# Shaping a minibinder for a PRC-barrel protein

The starting design is an 80-residue minibinder that rests its first and third helices against the target, a PRC-barrel domain-containing protein from Methanobacterium.

Starting design: SNERERALREFIKSAIALSRANAAEVERIGKRSPVARRLADEFFSLFDELTRKAKNGDDLDDIAGVAIMVDIKKAQVQAQ

Target: MKVSEFLGKKVLDKNALELGKVSEMDIEPKKGLMESVIISTGEIAIRKNDLVVTSKDIAEVGDYVLLSIDKQTILDRIQEPEEEEPSKKRINLKKSE

Co-folded model of the target and the binder:
């Protein structure tokens, strides 16, 4: 499966609720890690509704990305303030357009 | 860009090194249950695919995609 095929896949939570599509991902090249996956919910005009998960949250990847957690768990993480550590080692991957 | 390509090449190289370093841990976890065994076998199959594609000089988008799948599978093994 290519990176370009992973980007744009539909995402379902553990209860098969459709959350959106994989819009972006961050990798850390020196560590060989996928740090985060950004899910666009398709809401009009603003990205503040994007959801973020990690590789630990993914149960299966096929025609869909199936998560091992529900939407509420993802939303609970967004409501906690995250102190951003700027990482100079992360590379963002997204579709060209 | 050449910078994105260099980053992807570094990611792939590091993902192979990390997977090789984690192989013993994945094998130990695979002994814990039939589910853990299946996930470990899938990890090793993906790791073999990753190394083979890298040696063959396949497209970077394809090789990096396999490296991402290895990382996802490793996380599922470690959760066992």
């Amino acid at each position: 499966m290519k990176v370009s095929e992973f980007l744009g896949k539909k995402v379902l939570d553990k209860n098969a609720l459709e959350l959106g599509k994989v819009s972006e991902m961050d990798i850390e090249p020196k560590k060989g890690l996928m740090e985060s996956v950004i899910i666009s919910t398709g809401e009009i005009a603003i990205r503040k509704n994007d959801l973020v998960v990690t590789s630990k949250d993914i149960a299966e990847v096929g025609d869909y990305v199936l998560l091992s957690i529900d939407k509420q768990t993802i939303l609970d993480r967004i409501q906690e303030p995250e102190e951003e550590e700027p990482s100079k080692k992360r590379i963002n991957l997204k579709k060209s357009e | 860009s050449n910078e994105r390509e260099r980053a992807l090449r570094e990611f792939i190289k590091s993902a192979i090194a990390l997977s090789r370093a984690n192989a013993a841990e994945v094998e130990r976890i695979g002994k814990r249950s039939p589910v853990a065994r299946r996930l470990a076998d899938e990890f090793f199959s993906l790791f073999d695919e990753l190394t083979r594609k890298a040696k063959n000089g396949d497209d970077l988008d394809d090789i990096a995609g396999v490296a991402i799948m290895v990382d996802i599978k490793k996380a599922q093994v470690q959760a066992q």

Helix 1 lies along the target's Ile27 to Leu33 stretch and reaches its Ile91 and Leu93. Helix 3 runs from the target's N-terminus, past its Met25 and Met34, to the region from Ser55 to Val61.

Nothing here is measured in a lab: every structure and outcome is a computer prediction. Each mutant is made from, and compared with, the best design so far, called the template. Swaps always refer to binder residues.

## 1. Phe11Leu and Ser14Lys

In helix 1, Phe11 lies against the target's Ile27, Pro29, Gly32 and Leu33, while Ser14 hydrogen-bonds to the backbone of its Pro29 and Lys30. Should I prioritize Phe11Leu with Ser14Lys when choosing binders to make?

No, predicted binding falls, and the template stays. Leu11 reaches only Ile27 and Leu33, and Lys14 grazes the target without the hydrogen bonds. Either loss could be responsible.

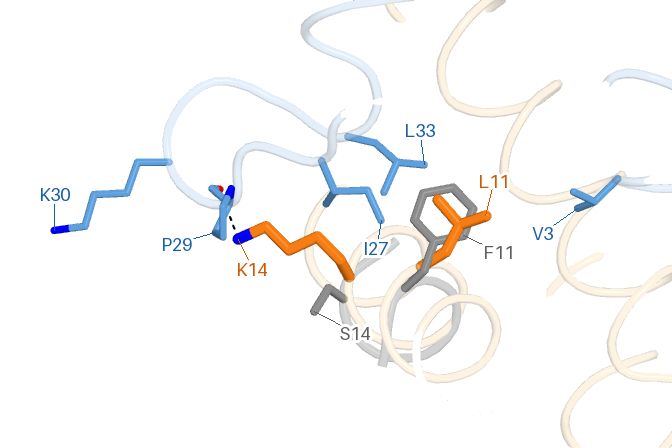
Phe11Leu and Ser14Lys near target Ile27, Pro29, Lys30 and Leu33, with the old binder overlaid on the new pose, old side chains gray, new ones orange and target residues blue. Throughout, dashed lines are the polar contacts of just the one model drawn; the text counts only contacts that most of the models share.

## 2. Ser14Asn

Suppose someone swaps only Ser14, the partner of the target's Pro29 and Lys30 backbone, for asparagine. Would that be an upgrade?

Yes, a predicted upgrade, and this mutant becomes the template. Asn14 keeps the hydrogen bonds and also rests against Lys30, while the binder's Ala15 meets target Gly32. The slightly longer amide probably adds contact while still satisfying the backbone.

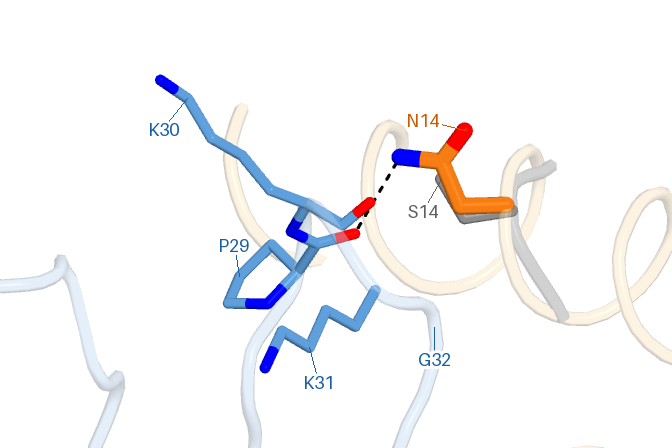
Ser14Asn beside target Pro29, Lys30, Lys31 and Gly32.

## 3. Phe11Ser

The ring of Phe11 covers the target's Ile27, Pro29, Gly32 and Leu33. Does Phe11Ser sacrifice binding strength?

Yes, predicted strength drops sharply, so Phe11 stays. Ser11 touches only Pro29, and the binder's Glu10 and Asn14 lose hold of target Lys30. Helix 3 picks up contact with Leu33, but a small polar side chain apparently leaves too much of this nonpolar patch bare.

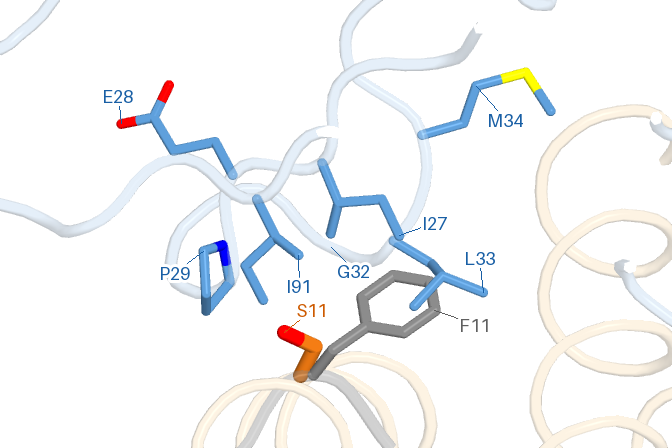
Phe11Ser with target Ile27, Pro29, Gly32 and Leu33.

## 4. Asn14Glu

Asn14 bonds to the backbone of target Pro29 and Lys30 and leans on that lysine. Does Asn14Glu impair binding?

Yes, modelled binding is impaired, and the swap is dropped. Glu14 still touches Lys30, but the hydrogen bonds vanish. An acid may look attractive beside lysines, yet a carboxylate cannot donate to backbone carbonyls, which is probably the job here.

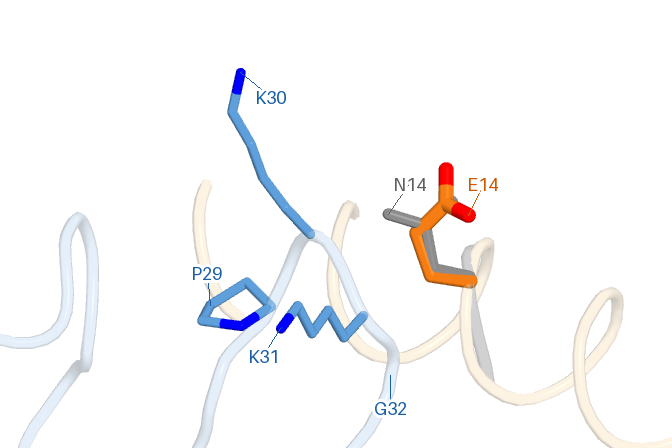
Asn14Glu next to target Pro29, Lys30 and Lys31.

## 5. Phe11Ala

Phe11 spans the target patch formed by Ile27, Pro29, Gly32 and Leu33. Could you help me understand how Phe11Ala affects recognition of the target?

Predicted recognition suffers, though less than with serine, and the template stands. Ala11 holds Pro29 and Leu33 only, and the binder's Glu10 and Asn14 again release target Lys30. A methyl group likely suits the patch better than a hydroxyl but is too small to cover it.

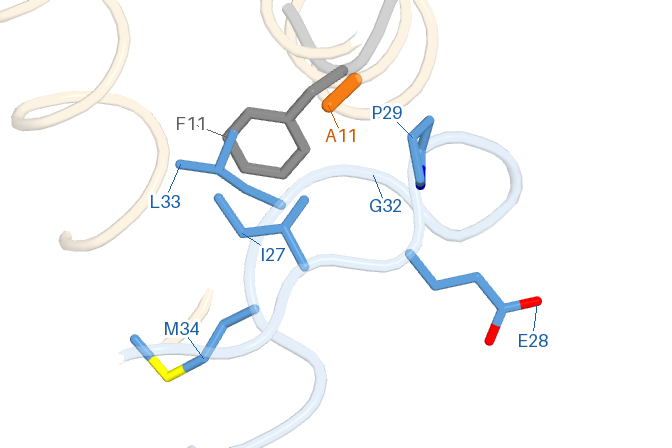
Phe11Ala facing target Ile27, Pro29, Gly32 and Leu33.

## 6. Phe11Leu and Ala15Ile

Phe11 sits on the target's Ile27 to Leu33 stretch, and Ala15, a helical turn along, touches its Gly32. Should Phe11Leu with Ala15Ile be a priority?

No, expected binding falls steeply, and neither swap is kept. Ile15 still meets Gly32, but Leu11 misses Leu33. The binder's Leu18 also leaves Leu33, and Asn14 stops leaning on target Lys30. A branched side chain may hold the helix away, though losing the ring could matter as much.

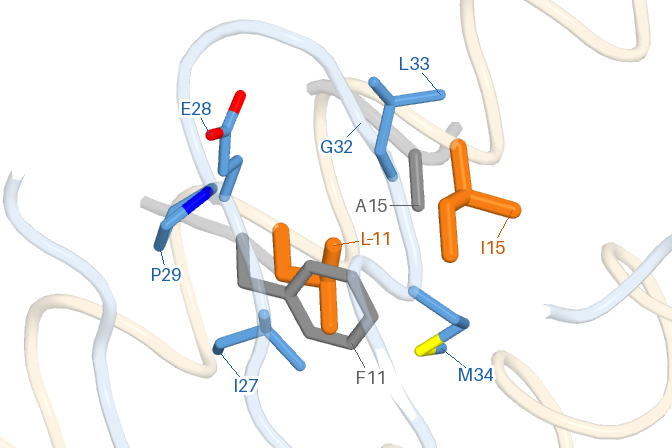
Phe11Leu and Ala15Ile near target Ile27, Pro29, Gly32 and Leu33.

## 7. Asn14Ser and Asp71Asn

Asn14 bonds to the target backbone at Pro29 and Lys30, and Asp71, in helix 3, does so at Met34. Would swapping in Asn14Ser and Asp71Asn be an upgrade?

No, the prediction is more of a wash, so the template is unchanged. Ser14 keeps the bonds but leans on target Lys31 instead of Lys30. Asn71 adds a backbone bond to target Gly32 and touches Leu33 and Met34. Since serine was the poorer choice at 14 earlier, a gain at 71 may be offsetting it.

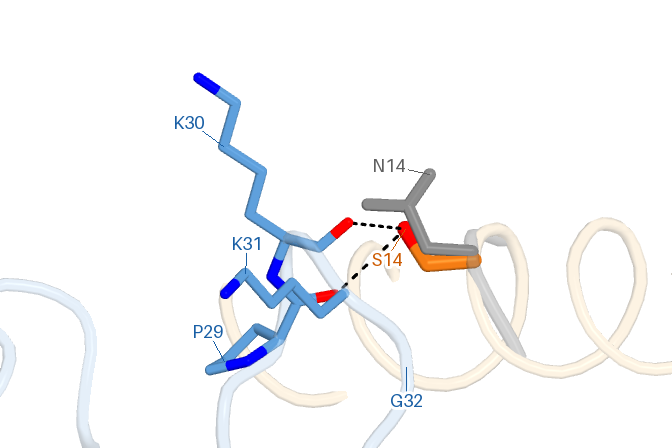
Asn14Ser beside target Pro29, Lys30, Lys31 and Gly32.

## 8. Ala64Arg and Gln76Lys

In helix 3, Ala64 just brushes target Val3, and Gln76 now hydrogen-bonds to the backbone of target Ala59. Does Ala64Arg with Gln76Lys cost binding strength?

Yes, a great deal in the prediction, and both swaps are discarded. No reliable pose emerges, so there are no new contacts to read. Arginine may be too large for the space beside Val3, but this pair cannot separate the two effects.

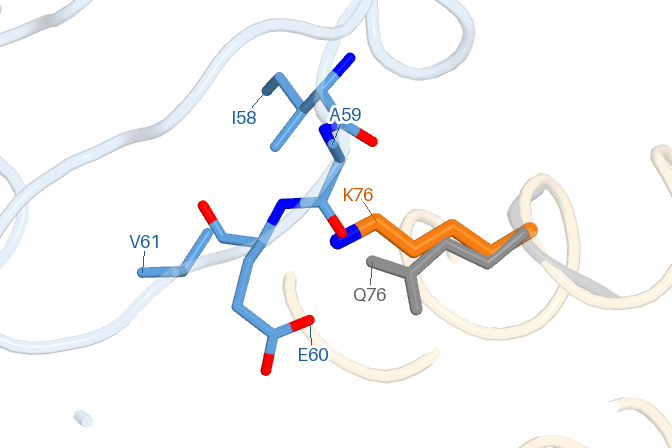
Gln76Lys near target Ile58, Ala59 and Glu60, with the mutant overlaid on the earlier design's pose.

## 9. Asn14Leu and Ile68Tyr

Asn14 grips the target backbone at Pro29 and Lys30, while Ile68 nestles against the target's Phe6 and Met25. Does Asn14Leu with Ile68Tyr impair binding?

Yes, predicted binding is badly impaired, and the template remains. The mutant's placement is uncertain. Leucine's side chain cannot hydrogen-bond, and tyrosine brings bulk and a hydroxyl to a nonpolar spot, so either could be at fault.

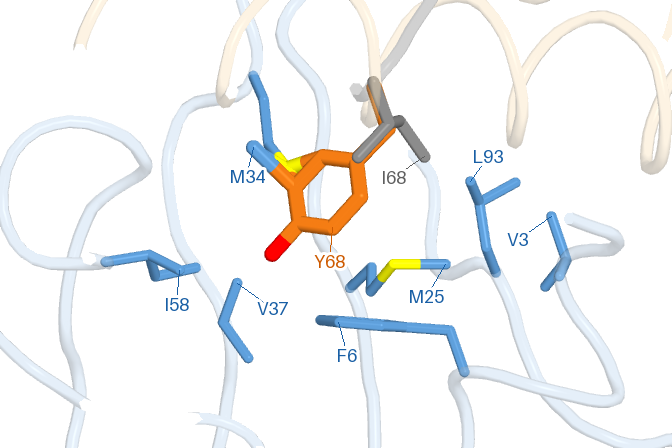
Ile68Tyr among target Val3, Phe6, Met25 and Met34.

## 10. Glu10Phe and Phe11Val

Glu10 touches target Pro29 and Lys30, next to Phe11 on the Ile27 to Leu33 patch. What do Glu10Phe and Phe11Val together do to recognition?

Modelled recognition suffers greatly, and the pair is set aside. Phe10 meets the target's Pro29 and Ile91, but Val11 reaches only Ile27. The binder's Asn14 loses target Lys30, and Ala15 loses Gly32. A ring one position over points elsewhere on the helix and apparently cannot stand in for Phe11.

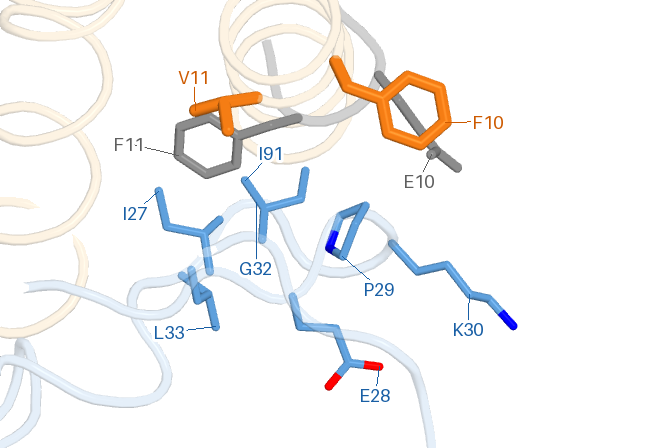
Glu10Phe and Phe11Val near target Ile27, Pro29, Lys30 and Ile91.

## 11. Asp61Ile and Gln76Ser

Asp61 touches target Val3, bonds to it backbone to backbone, and hydrogen-bonds to both the backbone and side chain of target Ser4. Gln76 bonds to the backbone of target Ala59. Should I prioritize Asp61Ile with Gln76Ser?

No, computed binding falls far, with no dependable pose, and the template holds. Aspartate is well suited to capping the start of a helix, as at Val3 and Ser4, and isoleucine is not. That is a plausible cause, though serine may also be too short at 76.

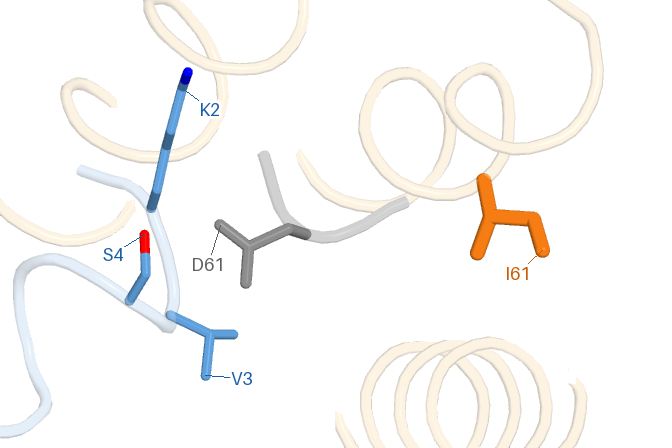
Asp61Ile by target Lys2, Val3 and Ser4, with the mutant overlaid on the earlier design's pose.

## 12. Met69Phe and Gln76Leu

Met69 rests on target Val61, and Gln76 bonds to the backbone of nearby Ala59. Suppose someone swaps in Met69Phe and Gln76Leu. Is that an upgrade?

No, it is a large predicted downgrade, and neither is carried forward. The mutant cannot be placed with confidence. A rigid ring may fit worse than flexible methionine, and leucine gives up a polar contact, but the cause is unresolved.

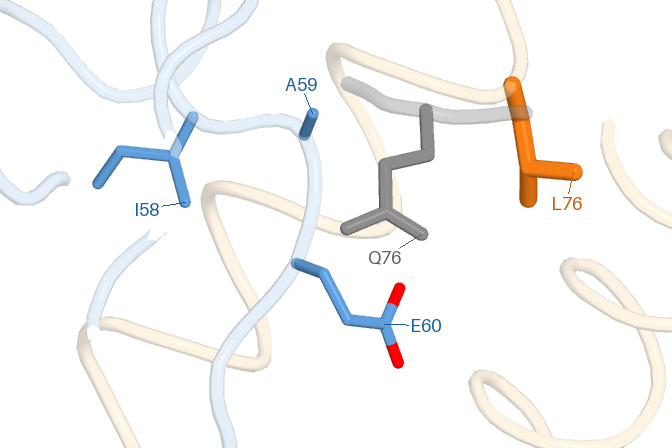
Gln76Leu near target Ile58, Ala59 and Glu60, with the mutant overlaid on the earlier design's pose.

## 13. Phe11Tyr

Phe11 contacts the target's Ile27, Pro29, Gly32 and Leu33. Does Phe11Tyr sacrifice binding strength?

No, predicted strength is preserved, though without a gain the template keeps phenylalanine. Tyr11 touches the same residues. The broad aromatic ring seems to be what counts, with the added hydroxyl merely tolerated.

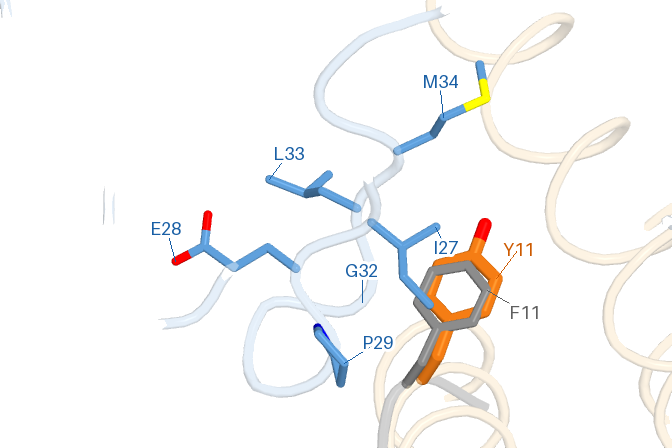
Phe11Tyr against target Ile27, Pro29, Gly32 and Leu33.

## 14. Ala64Lys

Ala64 makes only glancing contact with target Val3. Does Ala64Lys impair binding?

Yes, severely in the prediction, so alanine stays. No trustworthy pose appears, and this time a single swap is responsible. Together with the arginine mutant, this suggests that a long, positive side chain is unwelcome here, whether for its size or its charge. Light contact need not mean spare room.

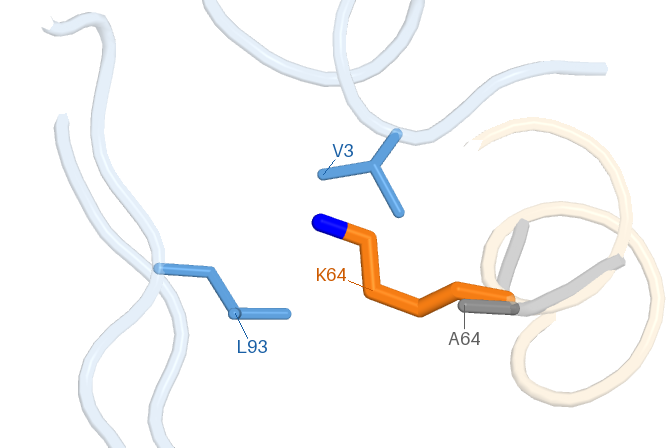
Ala64Lys near target Val3 and Leu93, with the mutant overlaid on the earlier design's pose.

## 15. Phe11Lys and Leu18Val

Phe11 and Leu18 both touch target Leu33, with Phe11 also covering Ile27, Pro29 and Gly32. How do Phe11Lys and Leu18Val affect recognition?

Predicted recognition deteriorates sharply, leaving no credible pose, and the template is retained. A charge on the nonpolar patch is a likely cause, given the other swaps at 11, although shortening Leu18 may contribute.

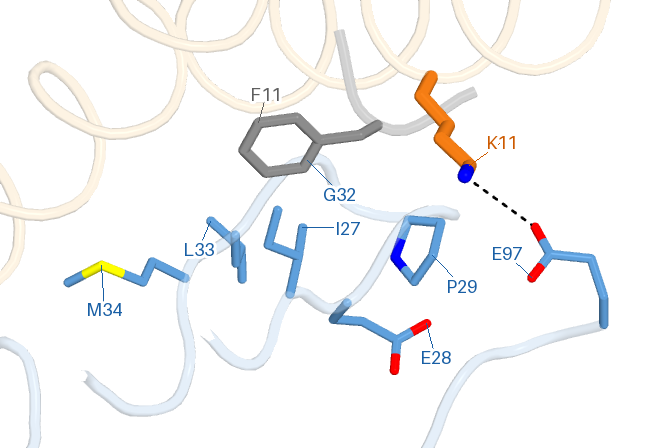
Phe11Lys with target Ile27, Pro29, Gly32 and Leu33.

## 16. Asp71Gln and Gln76Asn

Asp71 hydrogen-bonds to the target backbone at Met34, and Gln76 at Ala59. Should I prioritize Asp71Gln with Gln76Asn?

Yes, predicted binding rises, and this mutant becomes the template. Gln71 bonds to the backbone of both Gly32 and Met34 and lies against target Leu33. Asn76 bonds to the backbone of target Ile58 instead, while the binder's Ile72 leaves Met34. An amide can both donate and accept hydrogen bonds, which may explain why Gln71, like Asn71, engages Gly32. Neither swap is tested alone, so the credit is shared.

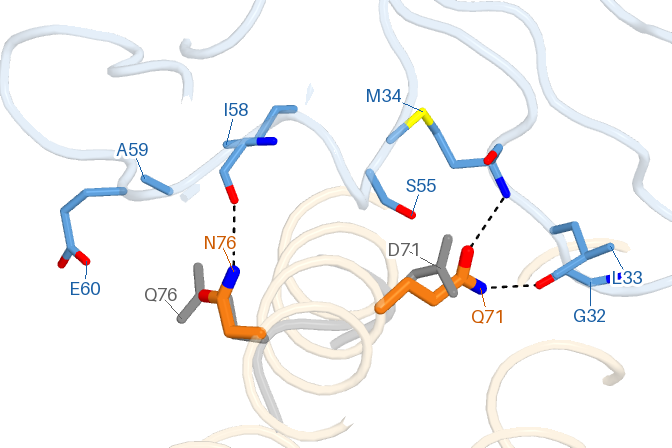
Asp71Gln and Gln76Asn with target Gly32, Leu33, Met34, Ile58 and Ala59.

## 17. Ala7Glu and Glu10Lys

In helix 1, Ala7 touches target Ile91, and Glu10 touches target Pro29 and Lys30. Would swapping in Ala7Glu and Glu10Lys be an upgrade?

No, predicted binding is about the same, and the template stays. Glu7 keeps Ile91 and Lys10 keeps Pro29, but Lys10 and Asn14 no longer lean on Lys30, and the binder's Leu8 leaves target Leu93. The contacts do not explain why these losses cost so little.

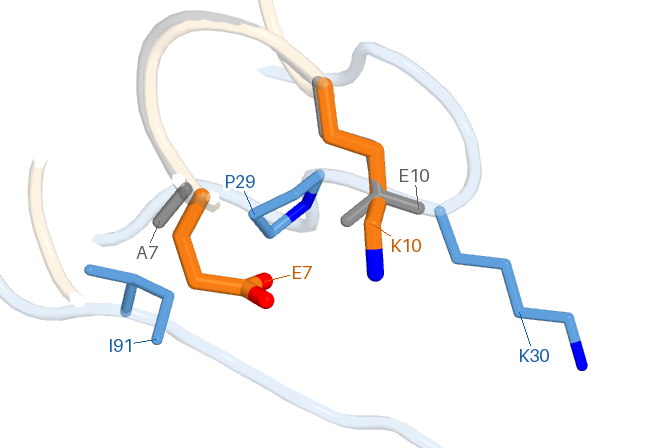
Ala7Glu and Glu10Lys beside target Pro29, Lys30 and Ile91.

## The resulting design

The best design overall is mutant 16, carrying Ser14Asn, Asp71Gln and Gln76Asn. It is predicted to bind better than the start, with a confidently modelled interface.

Final design: SNERERALREFIKNAIALSRANAAEVERIGKRSPVARRLADEFFSLFDELTRKAKNGDDLDDIAGVAIMVQIKKANVQAQ

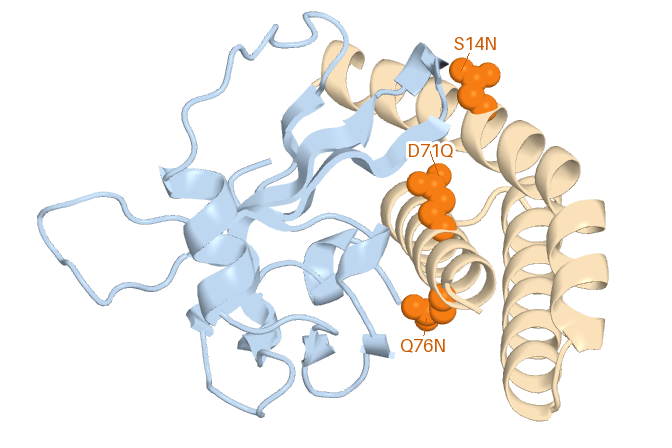
The final complex, with the target pale blue, the binder pale orange and side chains that differ from the start as orange spheres.

## What does this target want from a binder?

The predictions favor an aromatic ring, phenylalanine or tyrosine, at binder position 11, covering the target's Ile27, Pro29, Gly32 and Leu33. Around it they favor neutral amides that bond to target backbone: Asn14 for Pro29 and Lys30 and, as a pair, Gln71 for Gly32 and Met34 with Asn76 for Ile58.

The modelled interface also rests on the binder's Asp61 at target Val3 and Ser4, and on nonpolar Ile68, Met69 and Ile72 around target Phe6. Asp61, Ile68 and Met69 are only swapped in pairs and Ile72 never, so keeping them is the cautious choice. Binder positions 7 and 10 tolerate the charged pair tried.

The predictions argue against small or non-aromatic residues at 11, side chains at 14 that lose the backbone bonds, and long, positive side chains in place of Ala64.